# Fitting an antibody to a Brucella winged-helix domain

The antibody Fv studied here covers a patch of helices, strands and a tryptophan-bearing loop on a winged helix-turn-helix domain-containing protein from Brucella. Structures and outcomes alike come from computational prediction and assessment of the interface, not from measurement.

Target: MTSANLENLSKSQLIERIDELEFRLREMQPKHSDVLMAAWVFDIPKQMAEALCALRKSKRLEKNQLLAACAGRDALANGDTKLADVVICKLRKKLAGTPINIKTIWGVGYEMTAGFDYFDEKIEERRYR

Starting antibody: VH: EVQLVESGGGLVQPGGSLRLSCAASGFDLDIDDMSWVRQAPGKGLEWVSVIYPIGEIKYADSVKGRFTISRHNSKNTLYLQMNSLRAEDTAVYYCARYGSSDIVWGQGTTVTVSS VL: DIVMTQSPSFLSASVGDRVTITCRASQGIDSYYLAWYQQKPGKAPKLLIYAASRLQSGVPSRFSGSGSGTEFTLTISSLQPEDFATYYCQQSYDTDHITFGQGTKLEIK

Computed backbone of the complex, before any changes:
């Protein structure tokens, strides 16, 4: 990034800079986040997709970690720990019939124990379409 | 308040049947792992059966084929249908809920199999 | 099945003693799936320790757990009269066959 002050550039220089930035943005735009891809692939709301992607990434999440990933810091601060359980319950129902398995760690949280390759393959298939 | 209350225990002759109930309050049954655990007089804890949230069921070998775990989500009640009862099935039967936050047990219901 | 073997099966100790109960698994288990329970006569089991070493809310700090792999311990650092009970370990690592240790009966002199 140049240190040049944009206010000092000529109109033609500014147009060239805008064209360059628009090109860079378009090159970055084709990639969808894993969350958006998971939401499409599994026909699930964003909150469930955030939970699923967090579990795929970390495999094992304590309840507070899961709540932070899918419901944000305010839910965690308010002690809304049951929200994570409801999200997982709904997610399990949506994943029924797939190889993906989410196991409860009694007293701790949740662990994704199967279906890693299936998840990765389904996300990658969506990228090409 | 999470609470589990068992009922349906009693005296039954060998070869008989009983259905145990576990009424749950404070949570929905299909969120957590739900289990039956028994304890024969003067003996230790023995796992009997589990039903997982999506409906997968497992049994201890000692009861397989004779006992059936089930749940009725709208009544928020877990069941254990016990058939072909034997003297060795005499025990206190506990309902247990295994969640991500805690583990909760009922008070138990007593089954006595005797002629 | 993963067999859980506790030792000792019976223990008598005085108030103030340090007590250790061992639970051995027949194969290695993830410590996250190891729990300890206290059971008093006529009552349902009460959770003491989960994930091998994490103290359940409301349980006195004199209780602690440790271990990994095949060997796990429950320790009571200074035994109290209300600690008279039977103690069980439980594994949920094997989702097909959940198993308990045979129990350790602790009597207070």
């Amino acid at each position: 990034m140049t240190s040049a002050n944009l206010e000092n550039l000529s109109k033609s220089q500014l147009i060239e800079r805008i064209d360059e930035l628009e090109f860079r943005l378009r090159e970055m735009q084709p990639k969808h986040s894993d969350v958006l891809m998971a939401a499409w692939v599994f026909d699930i709301p964003k909150q469930m997709a955030e939970a699923l992607c967090a579990l795929r990434k970390s495999k094992r999440l304590e309840k507070n970690q899961l709540l932070a990933a899918c419901a944000g810091r305010d839910a965690l601060a308010n002690g809304d720990t049951k929200l994570a359980d409801v999200v997982i319950c709904k997610l399990r129902k949506k994943l029924a019939g797939t190889p993906i398995n989410i196991k409860t760690i009694w007293g701790v949280g949740y662990e994704m124990t199967a279906g890693f390759d299936y998840f990765d393959e389904k996300i990658e298939e969506r990228r090409y379409r | 308040e999470v609470q589990l209350v068992e009922s349906g225990g009693g005296l039954v002759q060998p070869g008989g049947s009983l259905r145990l109930s576990c009424a749950a309050s404070g949570f929905d049954l299909d969120i957590d792992d739900m289990s039956w655990v028994r304890q024969a007089p003067g003996k230790g804890l023995e796992w009997v059966s589990v039903i997982y949230p999506i409906g997968e069921i497992k049994y201890a070998d000692s009861v397989k084929g004779r006992f059936t775990i089930s749940r009725h989500n709208s009544k928020n009640t877990l069941y254990l249908q016990m058939n072909s009862l034997r003297a060795e099935d005499t025990a206190v039967y506990y309902c247990a809920r295994y969640g991500s936050s805690d583990i909760v047990w009922g008070q138990g219901t007593t089954v006595t199999v005797s002629s | 099945d993963i067999v859980m073997t506790q030792s000792p099966s019976f223990l008598s100790a005085s108030v103030g003693d340090r007590v250790t109960i061992t639970c051995r698994a027949s194969q290695g288990i993830d410590s996250y799936y190891l729990a300890w329970y206290q059971q008093k006569p006529g009552k349902a089991p009460k959770l003491l320790i989960y994930a091998a070493s994490r103290l359940q809310s409301g349980v006195p700090s004199r209780f602690s757990g440790s271990g990994s792999g095949t060997e796990f311990t429950l320790t009571i650092s200074s035994l109290q009269p209300e600690d008279f009970a039977t103690y069980y370990c439980q594994q949920s690592y094997d989702t097909d066959h959940i198993t308990f240790g045979q129990g350790t009966k602790l009597e207070i002199k």

H: and L: mark heavy- and light-chain residues, numbered sequentially along each chain. Unprefixed residues belong to the target. Each candidate is built on and compared with the template, the best design so far.

## 1. H:Y98F + L:Y33G

What happens if CDR-H3 loses a hydroxyl and CDR-L1 a ring?

Prediction: the candidate binds far worse, with no reliable pose. In the template, H:Tyr98 rests against Trp106, while L:Tyr33 lies along Lys103 and Ile105 and hydrogen-bonds to Glu111. Glycine cannot replace those side-chain contacts, though either swap could be responsible.

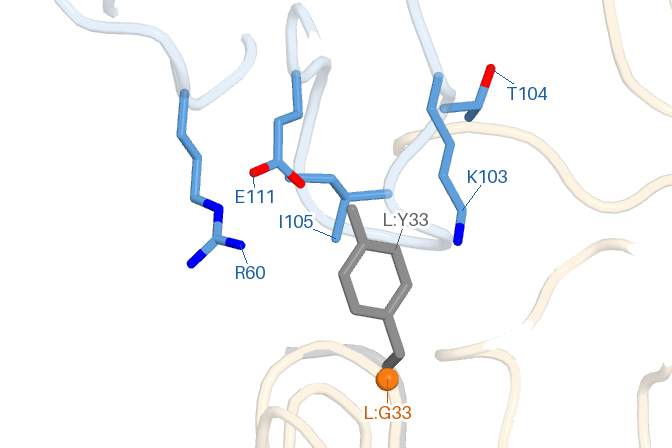
L:Y33G is overlaid on the template's pose near Lys103, Ile105 and Glu111, with the old side chain gray, the new orange and target residues blue. The close-ups each come from a single predicted structure, whose polar contacts are dashed; the text counts only contacts that most of the models share.

## 2. H:P53F + L:D30T

How does a bulkier CDR-H2 fare alongside one less charge in CDR-L1?

Prediction: binding is much worse, and the placement is uncertain. H:Pro53 normally touches Arg92, and L:Asp30 forms a salt bridge with Arg60. Phenylalanine may crowd the first contact, and neutral threonine cannot supply the second.

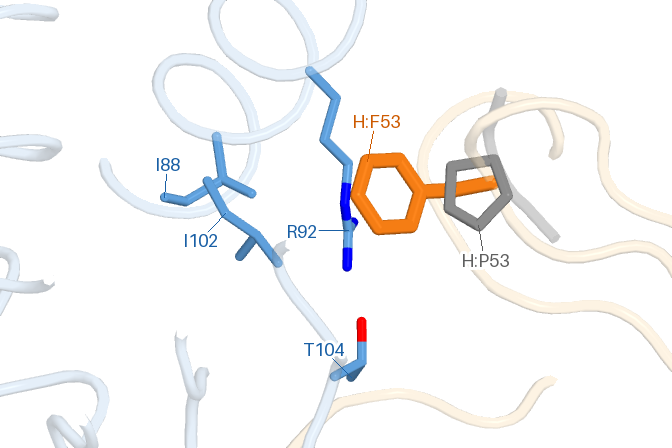
H:P53F is overlaid on the template's pose near Ile88, Arg92 and Thr104.

## 3. L:S92N

Does an amide in CDR-L3 make a difference?

Prediction: this candidate binds better and becomes the template. Like serine, L:Asn92 hydrogen-bonds to Lys103 through its backbone and leans on Trp106. The unchanged contacts leave the gain unexplained.

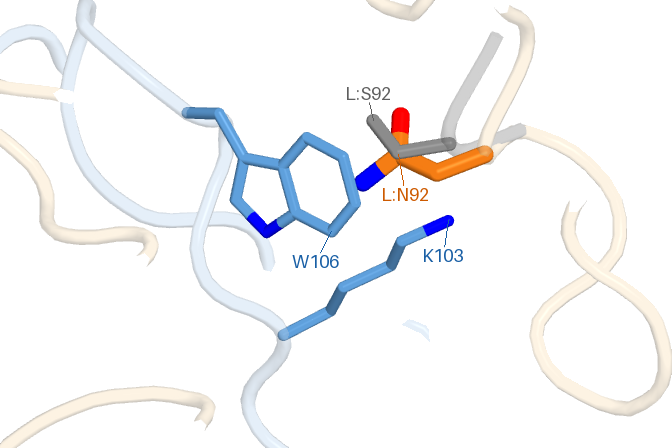
L:S92N is shown with Lys103 and Trp106.

## 4. L:Y32G + L:Y93E

What follows from replacing tyrosines in CDR-L1 and CDR-L3?

Prediction: the pair binds worse. L:Tyr32 covers Arg60, Ile105 and Val108, whereas glycine only grazes the first two. L:Glu93 keeps the backbone hydrogen bond to Lys103, and L:Gln90 gains contact with Trp106. Lost ring packing is the likelier cause.

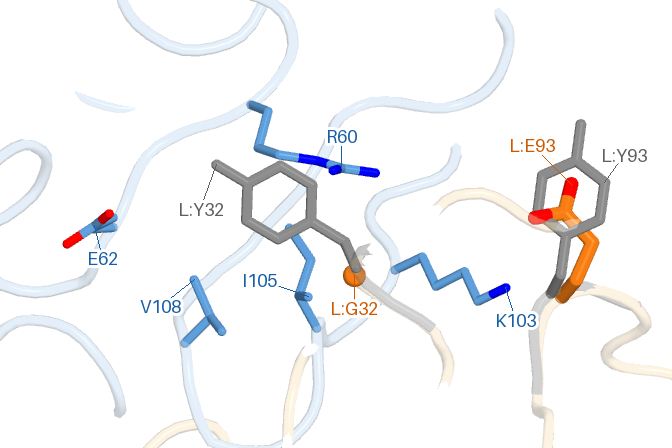
L:Y32G + L:Y93E is shown with Arg60, Lys103, Ile105 and Val108.

## 5. H:G99L

What does adding a side chain here in CDR-H3 do?

Prediction: the antibody binds far worse and finds no dependable pose. H:Gly99 makes a backbone-to-backbone hydrogen bond with Gly107. Such a close approach probably leaves no room for leucine, or needs glycine's backbone flexibility.

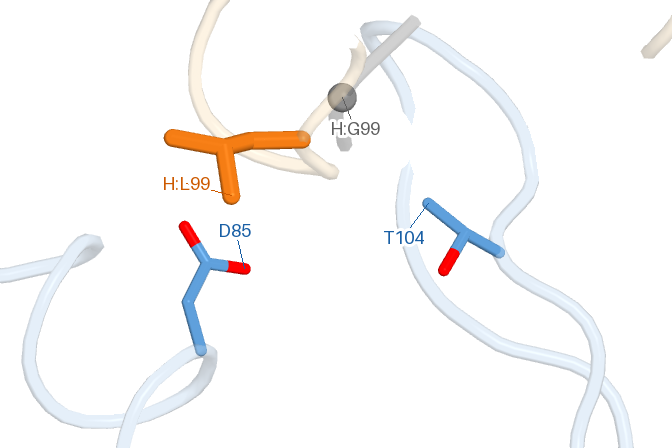
H:G99L is shown with Asp85 and Thr104.

## 6. H:Y98A + L:R54K

How do a smaller CDR-H3 residue and a different CDR-L2 base combine?

Prediction: much worse binding, in a shifted pose. H:Ala98 still touches Trp106 and adds a backbone hydrogen bond to Thr104, while L:Lys54 retains the Glu62 salt bridge.

H:Asp33 trades its Trp106 hydrogen bond for links to Arg92 and Thr104, and H:Tyr52 meets Lys103. However, H:Asp30 loses its salt bridge to Lys93, and H:Ile54 leaves Arg92. The tyrosine at H:98 may help seat the antibody, but neither swap is tested alone.

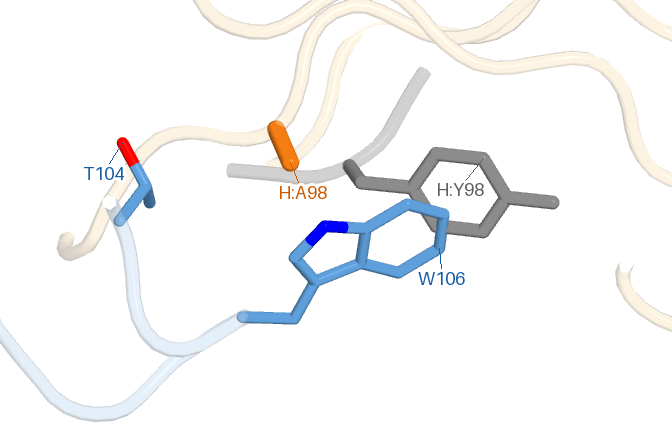
H:Y98A is shown with Thr104 and Trp106.

## 7. H:S100R + H:S101R

What comes of two arginines in CDR-H3?

Prediction: binding becomes far worse, with no trustworthy pose. H:Ser100 hydrogen-bonds to Asp85 and the Val108 backbone and nestles against Gly109 and Tyr110. H:Ser101 hydrogen-bonds to Lys63. Long, positive side chains may overfill this space and repel the lysine.

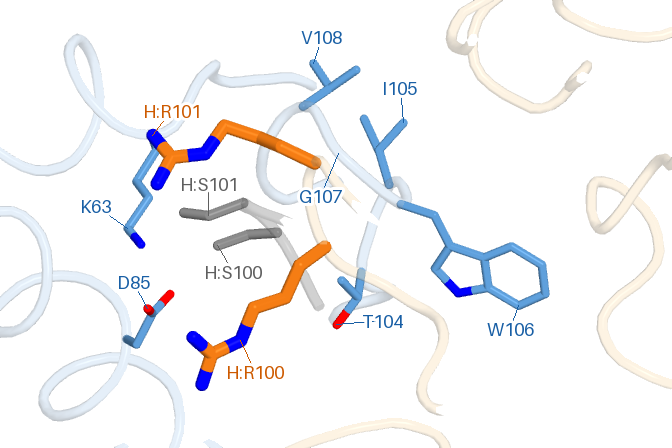
H:S100R + H:S101R is overlaid on the template's pose near Lys63, Asp85 and Val108.

## 8. L:R54G

How does the antibody respond to glycine in CDR-L2?

Prediction: it binds worse. The salt bridge from L:Arg54 to Glu62 disappears, and glycine makes no lasting contact. This single swap suggests that the charge pair contributes.

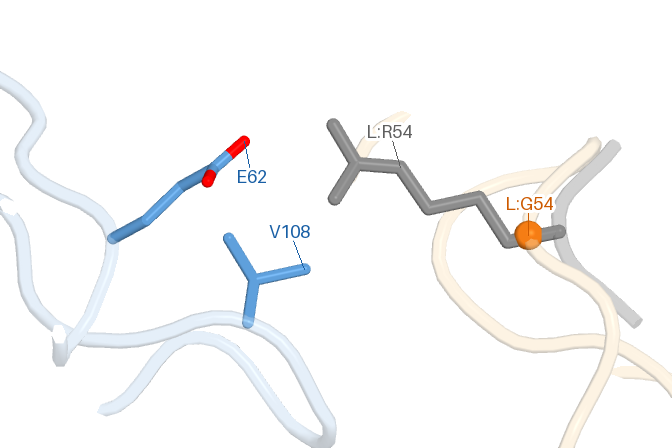
L:R54G is shown with Glu62 and Val108.

## 9. H:S100T + L:Y50L

What about an extra methyl in CDR-H3 and a leucine in the light-chain framework?

Prediction: the combination binds better, and both swaps enter the template. H:Thr100 preserves serine's contacts and adds packing and a hydrogen bond with Lys63. L:Leu50 meets Trp106, where tyrosine lay against Gly107 and Val108, and L:Gln90 also reaches Trp106. A closer fit at either site could explain the gain.

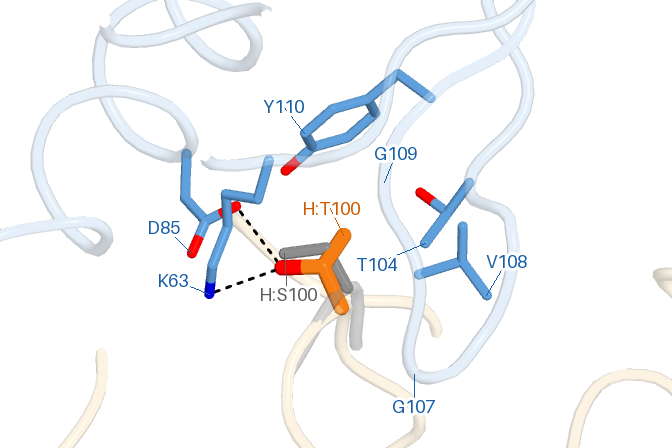
H:S100T is shown with Lys63, Asp85, Val108, Gly109 and Tyr110.

## 10. H:P53A + L:N92D

What do alanine in CDR-H2 and an acid in CDR-L3 bring?

Prediction: far worse binding, without a settled pose. Alanine removes the proline ring that touches Arg92 and may loosen the loop. Aspartate puts a charge where neutral L:Asn92 adjoins Trp106, which could be costly if buried. Their effects cannot be separated.

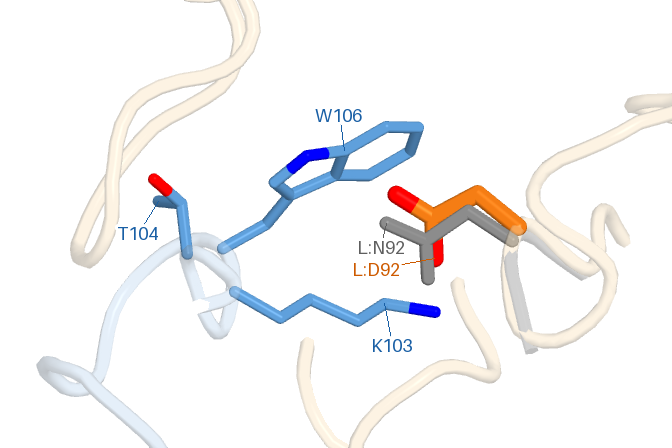
L:N92D is overlaid on the template's pose near Lys103, Thr104 and Trp106.

## 11. L:Y32F + L:Y33W

Are the aromatic residues of CDR-L1 interchangeable?

Prediction: this candidate binds much worse and cannot be placed with confidence. Both hydroxyls go, and the tyrosine hydrogen bond from L:33 to Glu111 may be hard to reproduce. Tryptophan could also crowd Lys103 and Ile105. Aromatic character alone seems insufficient.

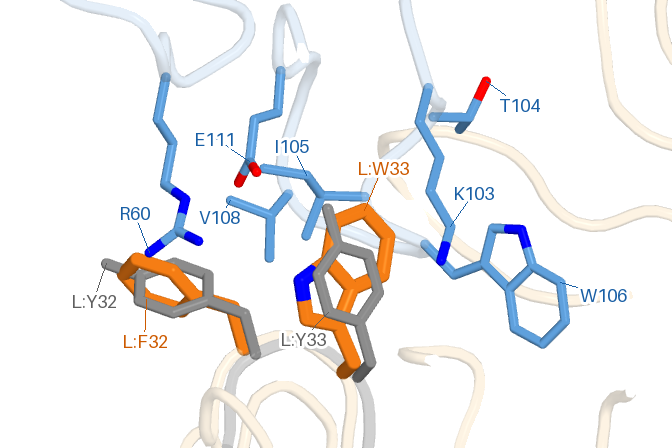
L:Y32F + L:Y33W is shown with Arg60, Lys103, Ile105 and Glu111.

## 12. H:D30V + H:T100R

What if CDR-H1 loses an acid while CDR-H3 gains a base?

Prediction: binding is far worse, and no convincing pose emerges. Valine cannot replace the salt bridge from H:Asp30 to Lys93. Arginine probably fits poorly in threonine's niche between Lys63 and Asp85, although, as in candidate 7, it comes with another swap.

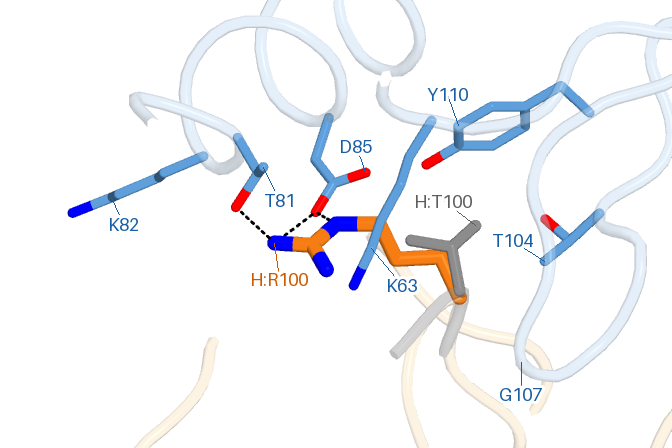
H:T100R is shown with Lys63, Asp85 and Tyr110.

## 13. L:T95D + L:H97S

How do an acid and a smaller polar residue fare in CDR-L3?

Prediction: they yield a design that binds better, so both join the template. L:Thr95 simply touches Lys103, whereas aspartate forms a salt bridge with it. Neither residue at L:97 makes steady target contact, and L:Tyr93 loses its backbone hydrogen bond to Lys103. The new charge pair plausibly drives the gain, though serine could help indirectly.

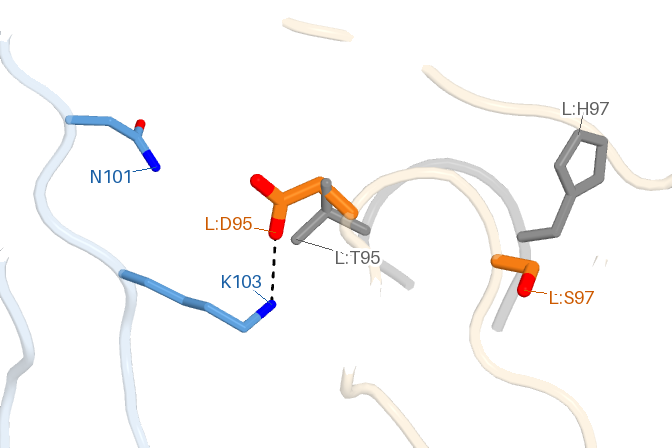
L:T95D + L:H97S is shown with Asn101 and Lys103.

## 14. H:P53K

What does lysine do in CDR-H2?

Prediction: the candidate binds far worse. H:Lys53 keeps contact with Arg92 and adds hydrogen bonds to Thr104 and Tyr110, but brings two positive charges together. Elsewhere, L:Leu50 reaches Gly107 and L:Gln90 leaves Trp106. Repulsion may contribute, yet the candidates carrying neutral phenylalanine or alanine here also fare poorly, so proline's compact, rigid shape may matter too.

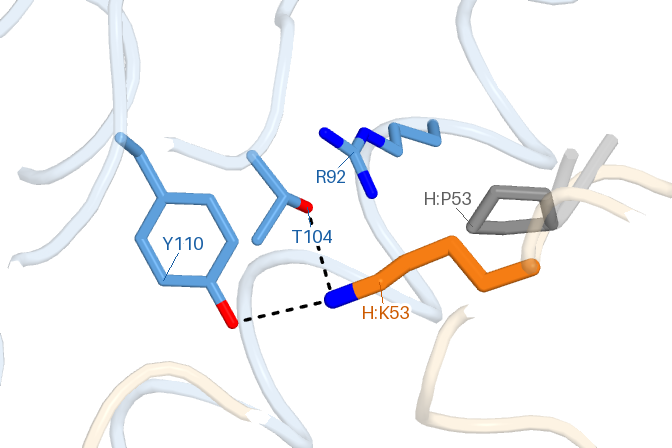
H:P53K is shown with Arg92, Thr104 and Tyr110.

## What this target wants

The best design is candidate 13, carrying H:S100T + L:Y50L + L:S92N + L:T95D + L:H97S. It has a confidently modelled interface and is predicted to bind far better than the starting antibody.

Final antibody: VH: EVQLVESGGGLVQPGGSLRLSCAASGFDLDIDDMSWVRQAPGKGLEWVSVIYPIGEIKYADSVKGRFTISRHNSKNTLYLQMNSLRAEDTAVYYCARYGTSDIVWGQGTTVTVSS VL: DIVMTQSPSFLSASVGDRVTITCRASQGIDSYYLAWYQQKPGKAPKLLILAASRLQSGVPSRFSGSGSGTEFTLTISSLQPEDFATYYCQQNYDDDSITFGQGTKLEIK

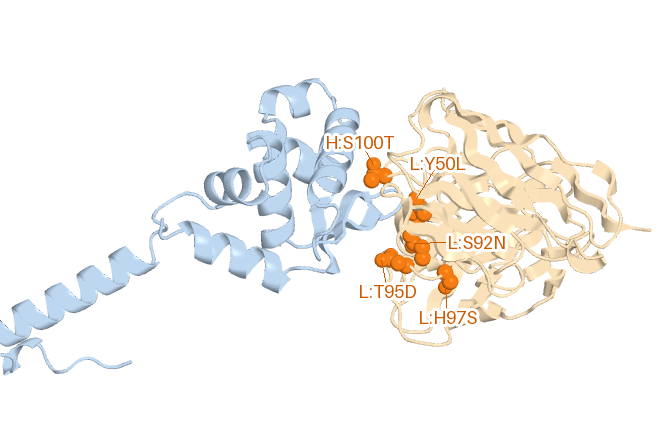
The final complex shows the target in pale blue, the antibody in pale orange and the changed side chains as orange spheres.

The predictions favor surrounding Trp106 with close packing, here from H:Tyr98, H:Ile103, L:Leu50, L:Gln90, L:Asn92 and L:Ile98, plus a hydrogen bond from H:Asp33. Alongside it, they favor glycine at H:99 and small hydroxyl-bearing residues at H:100 and H:101, facing Asp85 and Lys63. The best design also retains tyrosines at L:32 and L:33 over Ile105, and proline at H:53 against Arg92.

Complementary charges complete the modelled fit: acids at H:30, L:30 and L:95 meet Lys93, Arg60 and Lys103, while a base at L:54 meets Glu62.

The clearest things to avoid, each tested alone, are leucine at H:99, lysine at H:53 and removing the side chain at L:54. Paired swaps also argue, less directly, against arginines in CDR-H3 and replacing the tyrosines at H:98, L:32 and L:33.